User: What is the target, and where does this nanobody sit on it?
Target sequence: MNIEKKILRPGDGQHFPLRGQTITIHYTGAFTNKTVFDSSRHRNQVYRFRLGLDQTIKAFDIFYQMSLREHVVIKVPWQLAYGELGLPNVVPPKTDVMFDLELLKID
Starting nanobody: QVQLVESGGGLVQAGGSLRLSCAASGFESDYLDFYWYRQAPGKEREWVAAIALLSGITRYADSVKGRFTISRDNAKNTVYLQMNSLKPEDTAVYYCNVKERLSTIGIRRYWGQGTQVTVSA

Advisor: It is a peptidylprolyl isomerase from Hexamita inflata. The binder's CDR3 reaches into an aromatic pocket lined by target Tyr27, Tyr47, Phe60, Tyr82 and Phe99, beside a loop spanning Asp54 to Ile57. CDR1 and CDR2 meet another target loop, Glu84 to Pro88. Numbering is sequential along each chain, with no antibody scheme. All structures and outcomes here are unverified predictions from a model.

User: Describe the change in predicted affinity from the binder swaps I105V/I107F.

Advisor: It rises, making this the best design so far. Val105 keeps isoleucine's contacts in the aromatic pocket and its backbone hydrogen bond to target Ile57. Phe107 lies against target Asp54 and Thr56, no longer packing on Gln55 but still bonding to its backbone. Either swap could supply the gain.

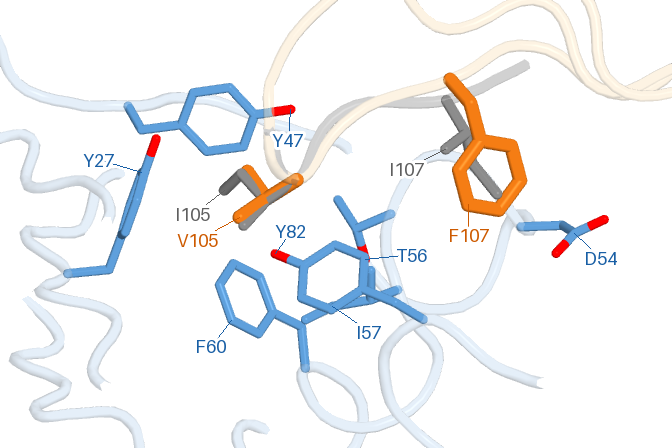
I105V/I107F near target Tyr27, Tyr47, Thr56 and Phe60, with old side chains gray, new ones orange and target residues blue. The close-ups each come from a single predicted structure, whose polar contacts are dashed; the discussion ignores those that don't recur across predictions.

User: Is predicted binding lost with S103G?

Advisor: No, it's about the same, and Ser103 stays. Serine only grazes target Tyr47 and glycine makes no lasting contact, so the side chain seems to contribute little.

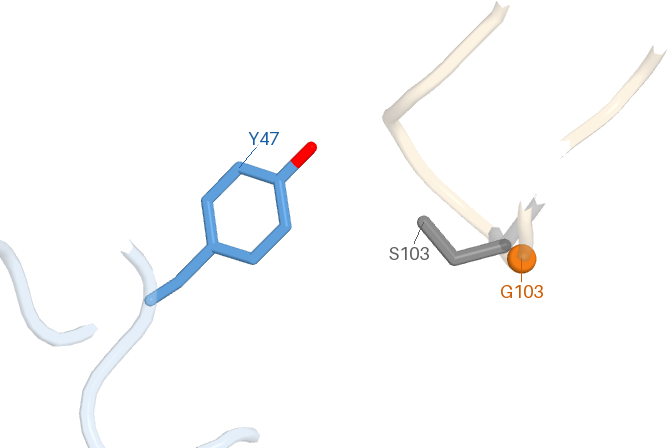
S103G beside target Tyr47.

User: Where does D33A/F107L stand against the best design so far?

Advisor: Behind it in predicted binding. Ala33 loses most of aspartate's contact with target Leu85, Leu107 no longer reaches target Asp54, and binder Ser55 leaves target Pro88. Both smaller side chains cover less surface, which may explain the drop.

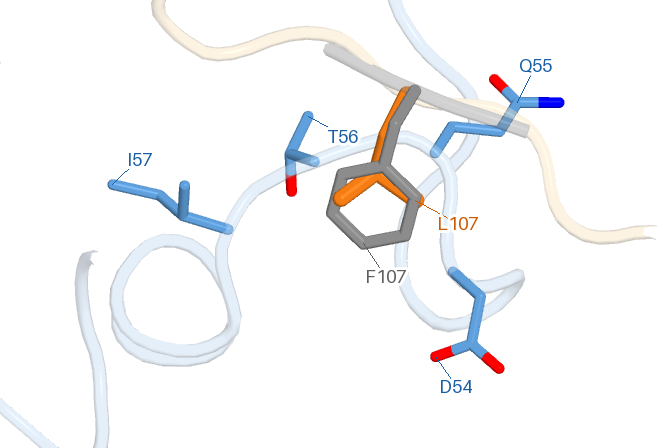
F107L beside target Asp54, Gln55 and Thr56.

User: Is E28P/R59T predicted to bind more tightly?

Advisor: Yes, and it becomes the best design so far. Residue 28 has no steady target contact in either form. Thr59 hydrogen-bonds to target Glu84 and still touches Leu85, giving up arginine's contact with Pro93 and its bond to the Glu84 backbone.

Binder Tyr31 and Leu54 gain contacts with target Pro88, and binder Ile57 with Leu85, while binder Tyr35 and Trp47 lose theirs. The binder may settle better against this loop, though neither swap can be credited alone.

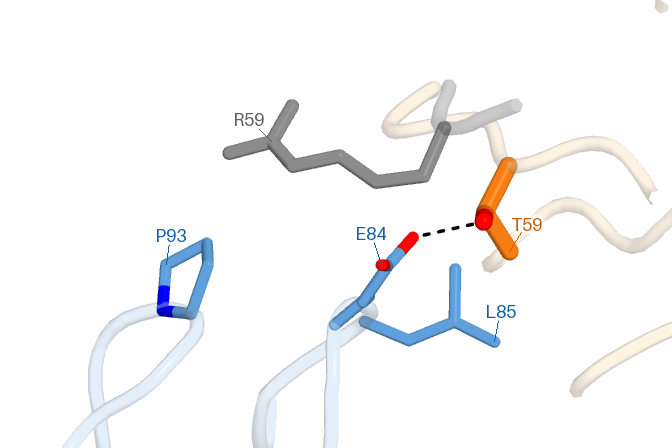
R59T near target Glu84, Leu85 and Pro93.

User: Briefly: L54G and binding?

Advisor: The model says it impairs it. Glycine removes leucine's packing against target Pro88, and binder Tyr31 also loses hold of Leu87 and Pro88. Leucine probably provides useful nonpolar cover for the proline ring.

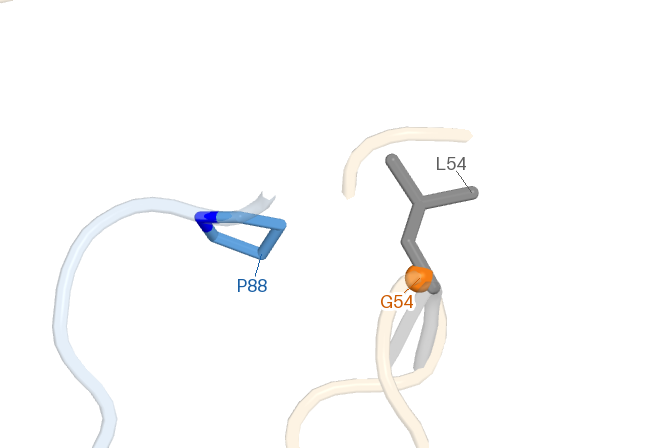
L54G beside target Pro88.

User: How does predicted affinity change with R101W?

Advisor: It rises, and this variant is now the best design so far. Arginine packs only against target Leu87, whereas tryptophan also reaches Ile57 and Tyr82. Its broad ring likely suits these largely nonpolar neighbors better than a charged chain. Binder Thr104 also trades contact with target Phe37 for a hydrogen bond to Tyr27.

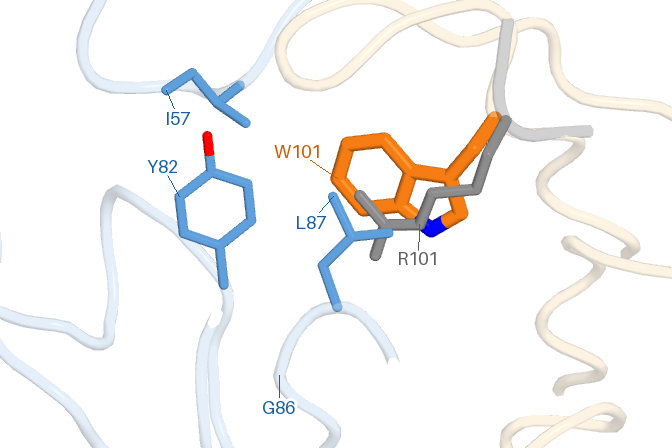
R101W among target Ile57, Tyr82 and Leu87.

User: Is predicted binding lost with Y31N/A52S?

Advisor: No, it's roughly preserved, though the swaps are not carried forward. Asn31 gives up tyrosine's packing on target Leu87 and Pro88 and its hydrogen bond to the Pro88 backbone. Ser52 only brushes Leu85, where alanine packs. The contacts don't explain why these losses cost so little.

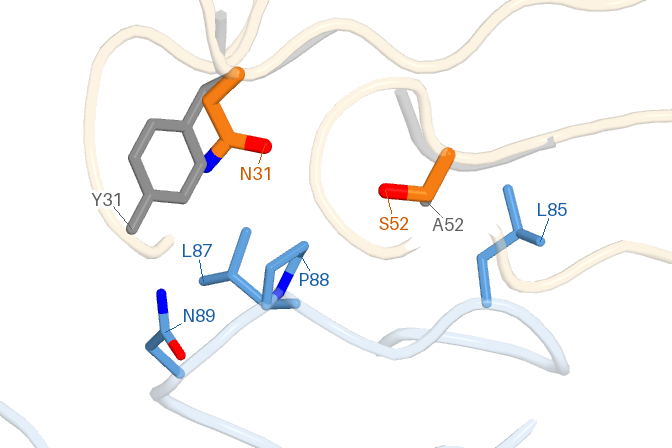
Y31N/A52S near target Leu85, Leu87 and Pro88.

User: Where does T59R/V105I stand relative to the best design so far?

Advisor: Behind it, by prediction. Both swaps restore starting residues. Ile105 touches the same pocket residues as valine. Arg59 forms a salt bridge with target Glu84, but leaves Leu85 and approaches the like-charged Lys94, while binder Tyr31 loses its hydrogen bond. Repulsion may contribute, but the two swaps cannot be separated.

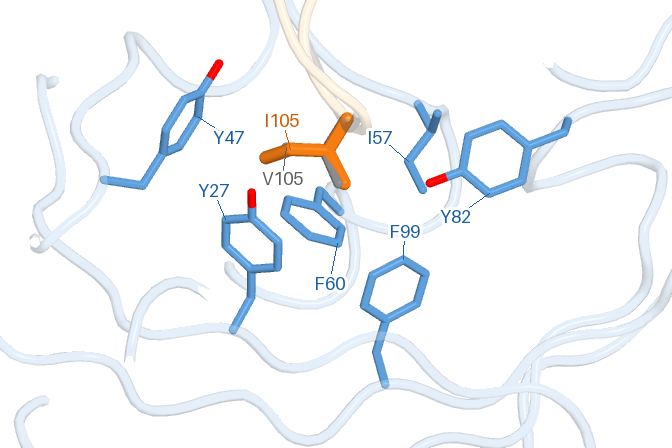
V105I among target Tyr27, Tyr47, Phe60 and Phe99.

User: Does the model have Y31I/T59R binding more tightly?

Advisor: No, less tightly. Ile31 only skims target Leu87 and Pro88, without tyrosine's hydrogen bond, and Arg59 again gains the Glu84 salt bridge while losing Leu85. Since similar losses with Asn31 are tolerated, arginine is the likelier cause, though it is not tested alone.

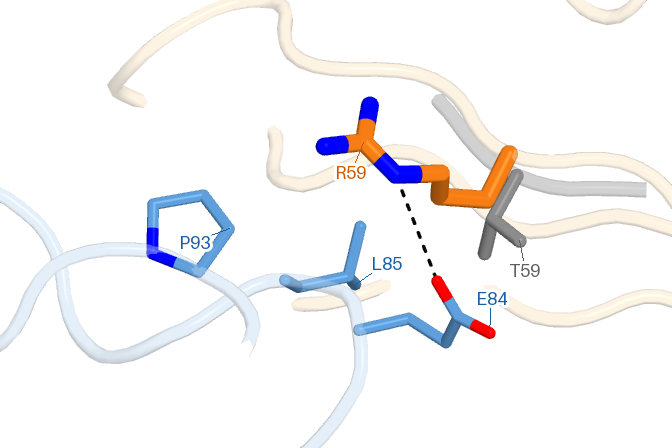
T59R near target Glu84, Leu85 and Pro93.

User: Briefly: V105M and binding?

Advisor: It is predicted to impair it. Methionine touches the same aromatic residues plus target Ile57, but the backbone pairing with Ile57 gives way to a hydrogen bond with Thr56. Binder Thr104 also loses its bond to target Tyr27 and returns to Phe37. The longer side chain probably nudges CDR3 out of place.

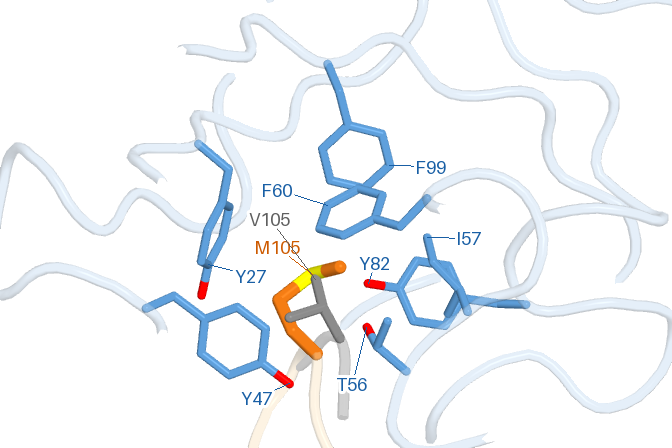
V105M among target Tyr27, Tyr47, Thr56, Ile57 and Phe60.

User: Describe the change in predicted affinity with T59S/F107Y.

Advisor: It holds about steady, so the best design so far stands. Ser59 keeps the hydrogen bond to target Glu84 but loses Leu85. Tyr107 keeps phenylalanine's contacts and adds hydrogen bonds to target Asp54 and the Thr56 backbone. The changes may offset each other, or the new bonds may simply replace bonds to water.

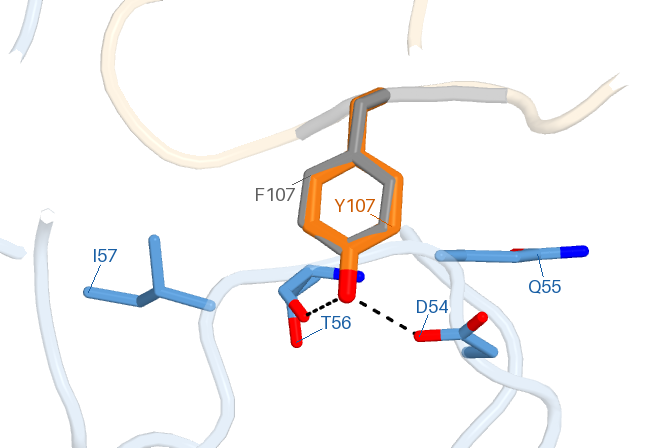
F107Y beside target Asp54, Gln55 and Thr56.

User: Is predicted binding lost with T59W/T104L?

Advisor: Yes, it declines. Trp59 still bonds to target Glu84 but leaves Leu85. Leu104 adds contact with target Val90, yet has no hydroxyl for threonine's hydrogen bonds to Tyr27 and Asp38. Leaving those polar groups unpartnered could be costly. Binder Tyr31 also loses its contacts, while Ala50 picks up target Leu85.

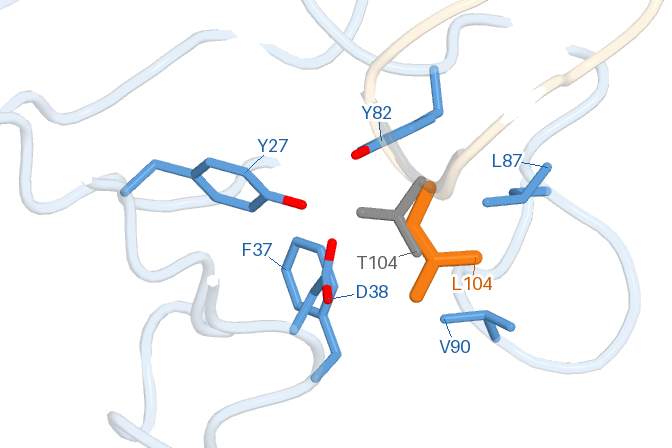
T104L among target Tyr27, Asp38, Leu87 and Val90.

User: How does I51W/G106S compare with the best design so far?

Advisor: It is predicted to trail it. Residue 51 only grazes target Leu85 in either form, as residue 106 does Tyr47, Gln55 and Thr56. Binder Tyr31 again detaches and Ala50 meets target Leu85. Direct contacts explain little here, and the added bulk may distort the binder's loops.

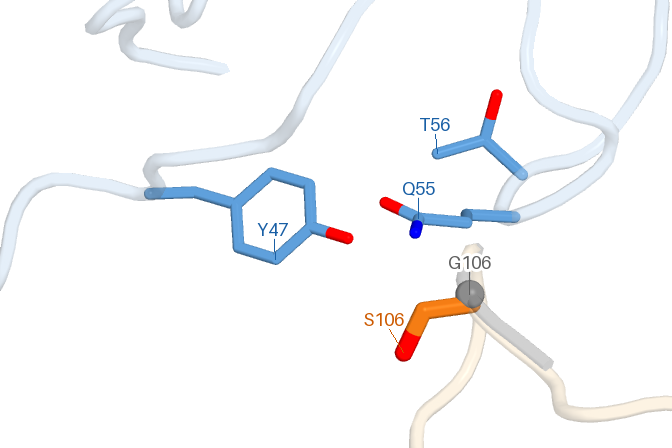
G106S near target Tyr47, Gln55 and Thr56.

User: Is S55P/V105T expected to bind more tightly?

Advisor: No, far less tightly. Pro55 loses serine's contact with target Pro88, and binder Tyr31 lets go too. Thr105 keeps the backbone bond to target Ile57, but hydrogen-bonds to Tyr47 instead of packing against it, and the binder's Gly106 backbone also bonds there. A hydroxyl may suit this greasy pocket poorly, or proline may disturb CDR2.

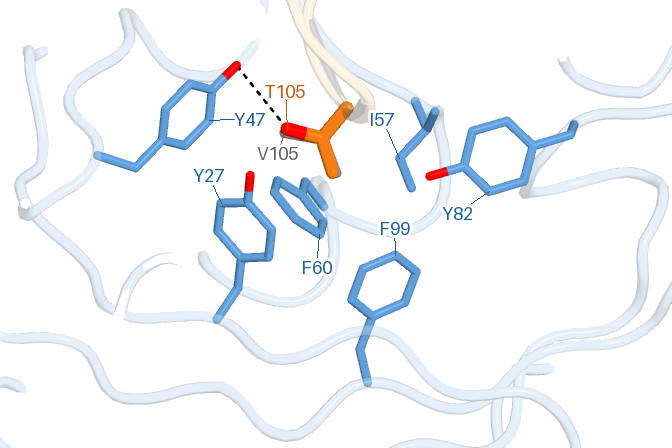
V105T among target Tyr27, Tyr47, Phe60 and Phe99.

User: Briefly: W101E/F107L and binding?

Advisor: It sharply impairs predicted binding. Glu101 keeps only target Leu87, abandoning Ile57 and Tyr82 and placing a charge beside nonpolar surface. Leu107 again misses target Asp54, and binder Tyr31 loses its contacts. Removing both aromatic rings plausibly strips away much of CDR3's packing.

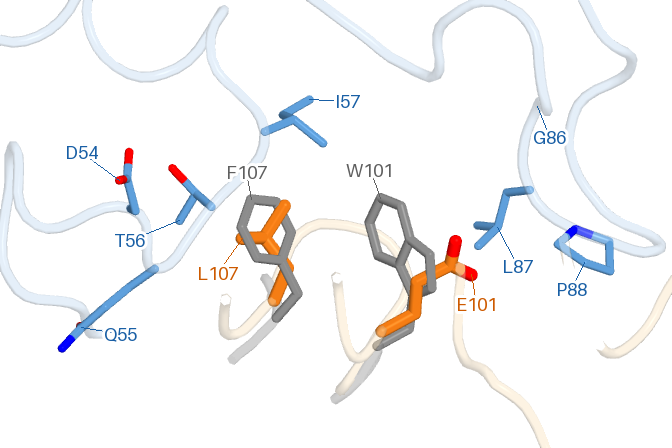
W101E/F107L near target Asp54, Thr56, Ile57 and Leu87.

User: What happens to predicted affinity with T104N/V105G?

Advisor: It falls steeply, and the model cannot place this variant reliably, so its contacts are unknown. Glycine has no side chain to fill valine's pocket, and asparagine may not reproduce threonine's bonds to target Tyr27 and Asp38. Either could unseat CDR3.

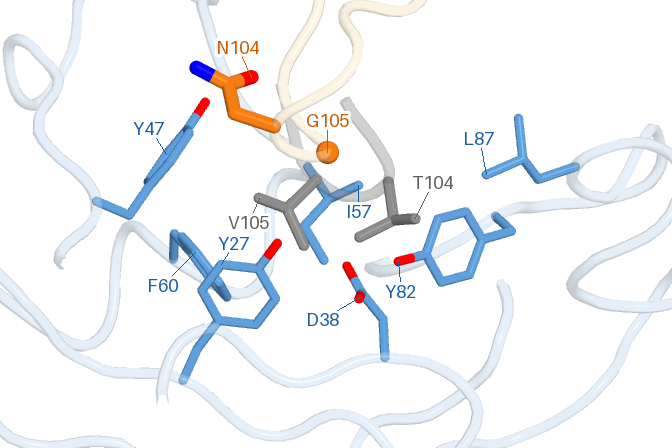
T104N/V105G laid onto the earlier design's pose, near target Tyr27, Asp38, Tyr47 and Phe60.

User: Which design is best overall?

Advisor: The one carrying E28P/R59T/R101W/I105V/I107F. Its predicted binding is far better than the starting design's, and its interface is modelled with confidence.
Final sequence: QVQLVESGGGLVQAGGSLRLSCAASGFPSDYLDFYWYRQAPGKEREWVAAIALLSGITTYADSVKGRFTISRDNAKNTVYLQMNSLKPEDTAVYYCNVKEWLSTVGFRRYWGQGTQVTVSA

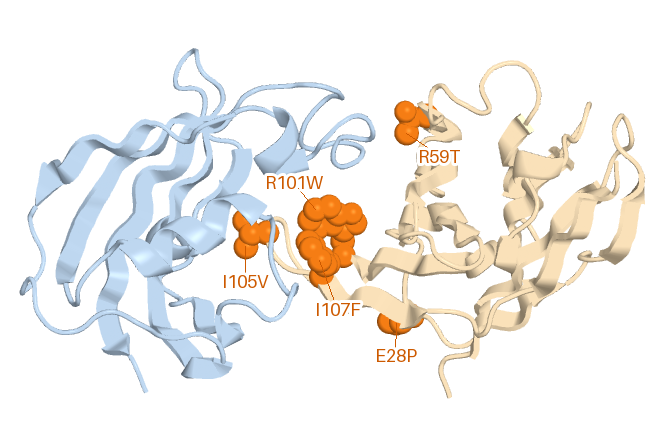
The whole final complex, with the target pale blue, the binder pale orange and the side chains that differ from the start as orange spheres.

User: What does this target want from a binder?

Advisor: The predictions favor a CDR3 that combines nonpolar packing with a few well-placed hydrogen bonds. Binder position 105 suits a compact hydrophobe such as valine, filling the aromatic pocket while its backbone pairs with target Ile57. Tryptophan at 101 covers target Ile57, Tyr82 and Leu87, and threonine at 104 bonds to target Tyr27 and Asp38. At 107, phenylalanine or perhaps tyrosine lies along target Asp54 to Thr56.

In CDR2, the predictions favor leucine at 54 against target Pro88 and a small hydroxyl side chain at 59 beside target Glu84. Binder positions 31 and 103 appear more forgiving.

They argue against methionine at 105 and glycine at 54. With less certainty, since these come from paired swaps, they also disfavor threonine or glycine at 105, glutamate at 101, losing the hydroxyl at 104, leucine at 107, and arginine or tryptophan at 59.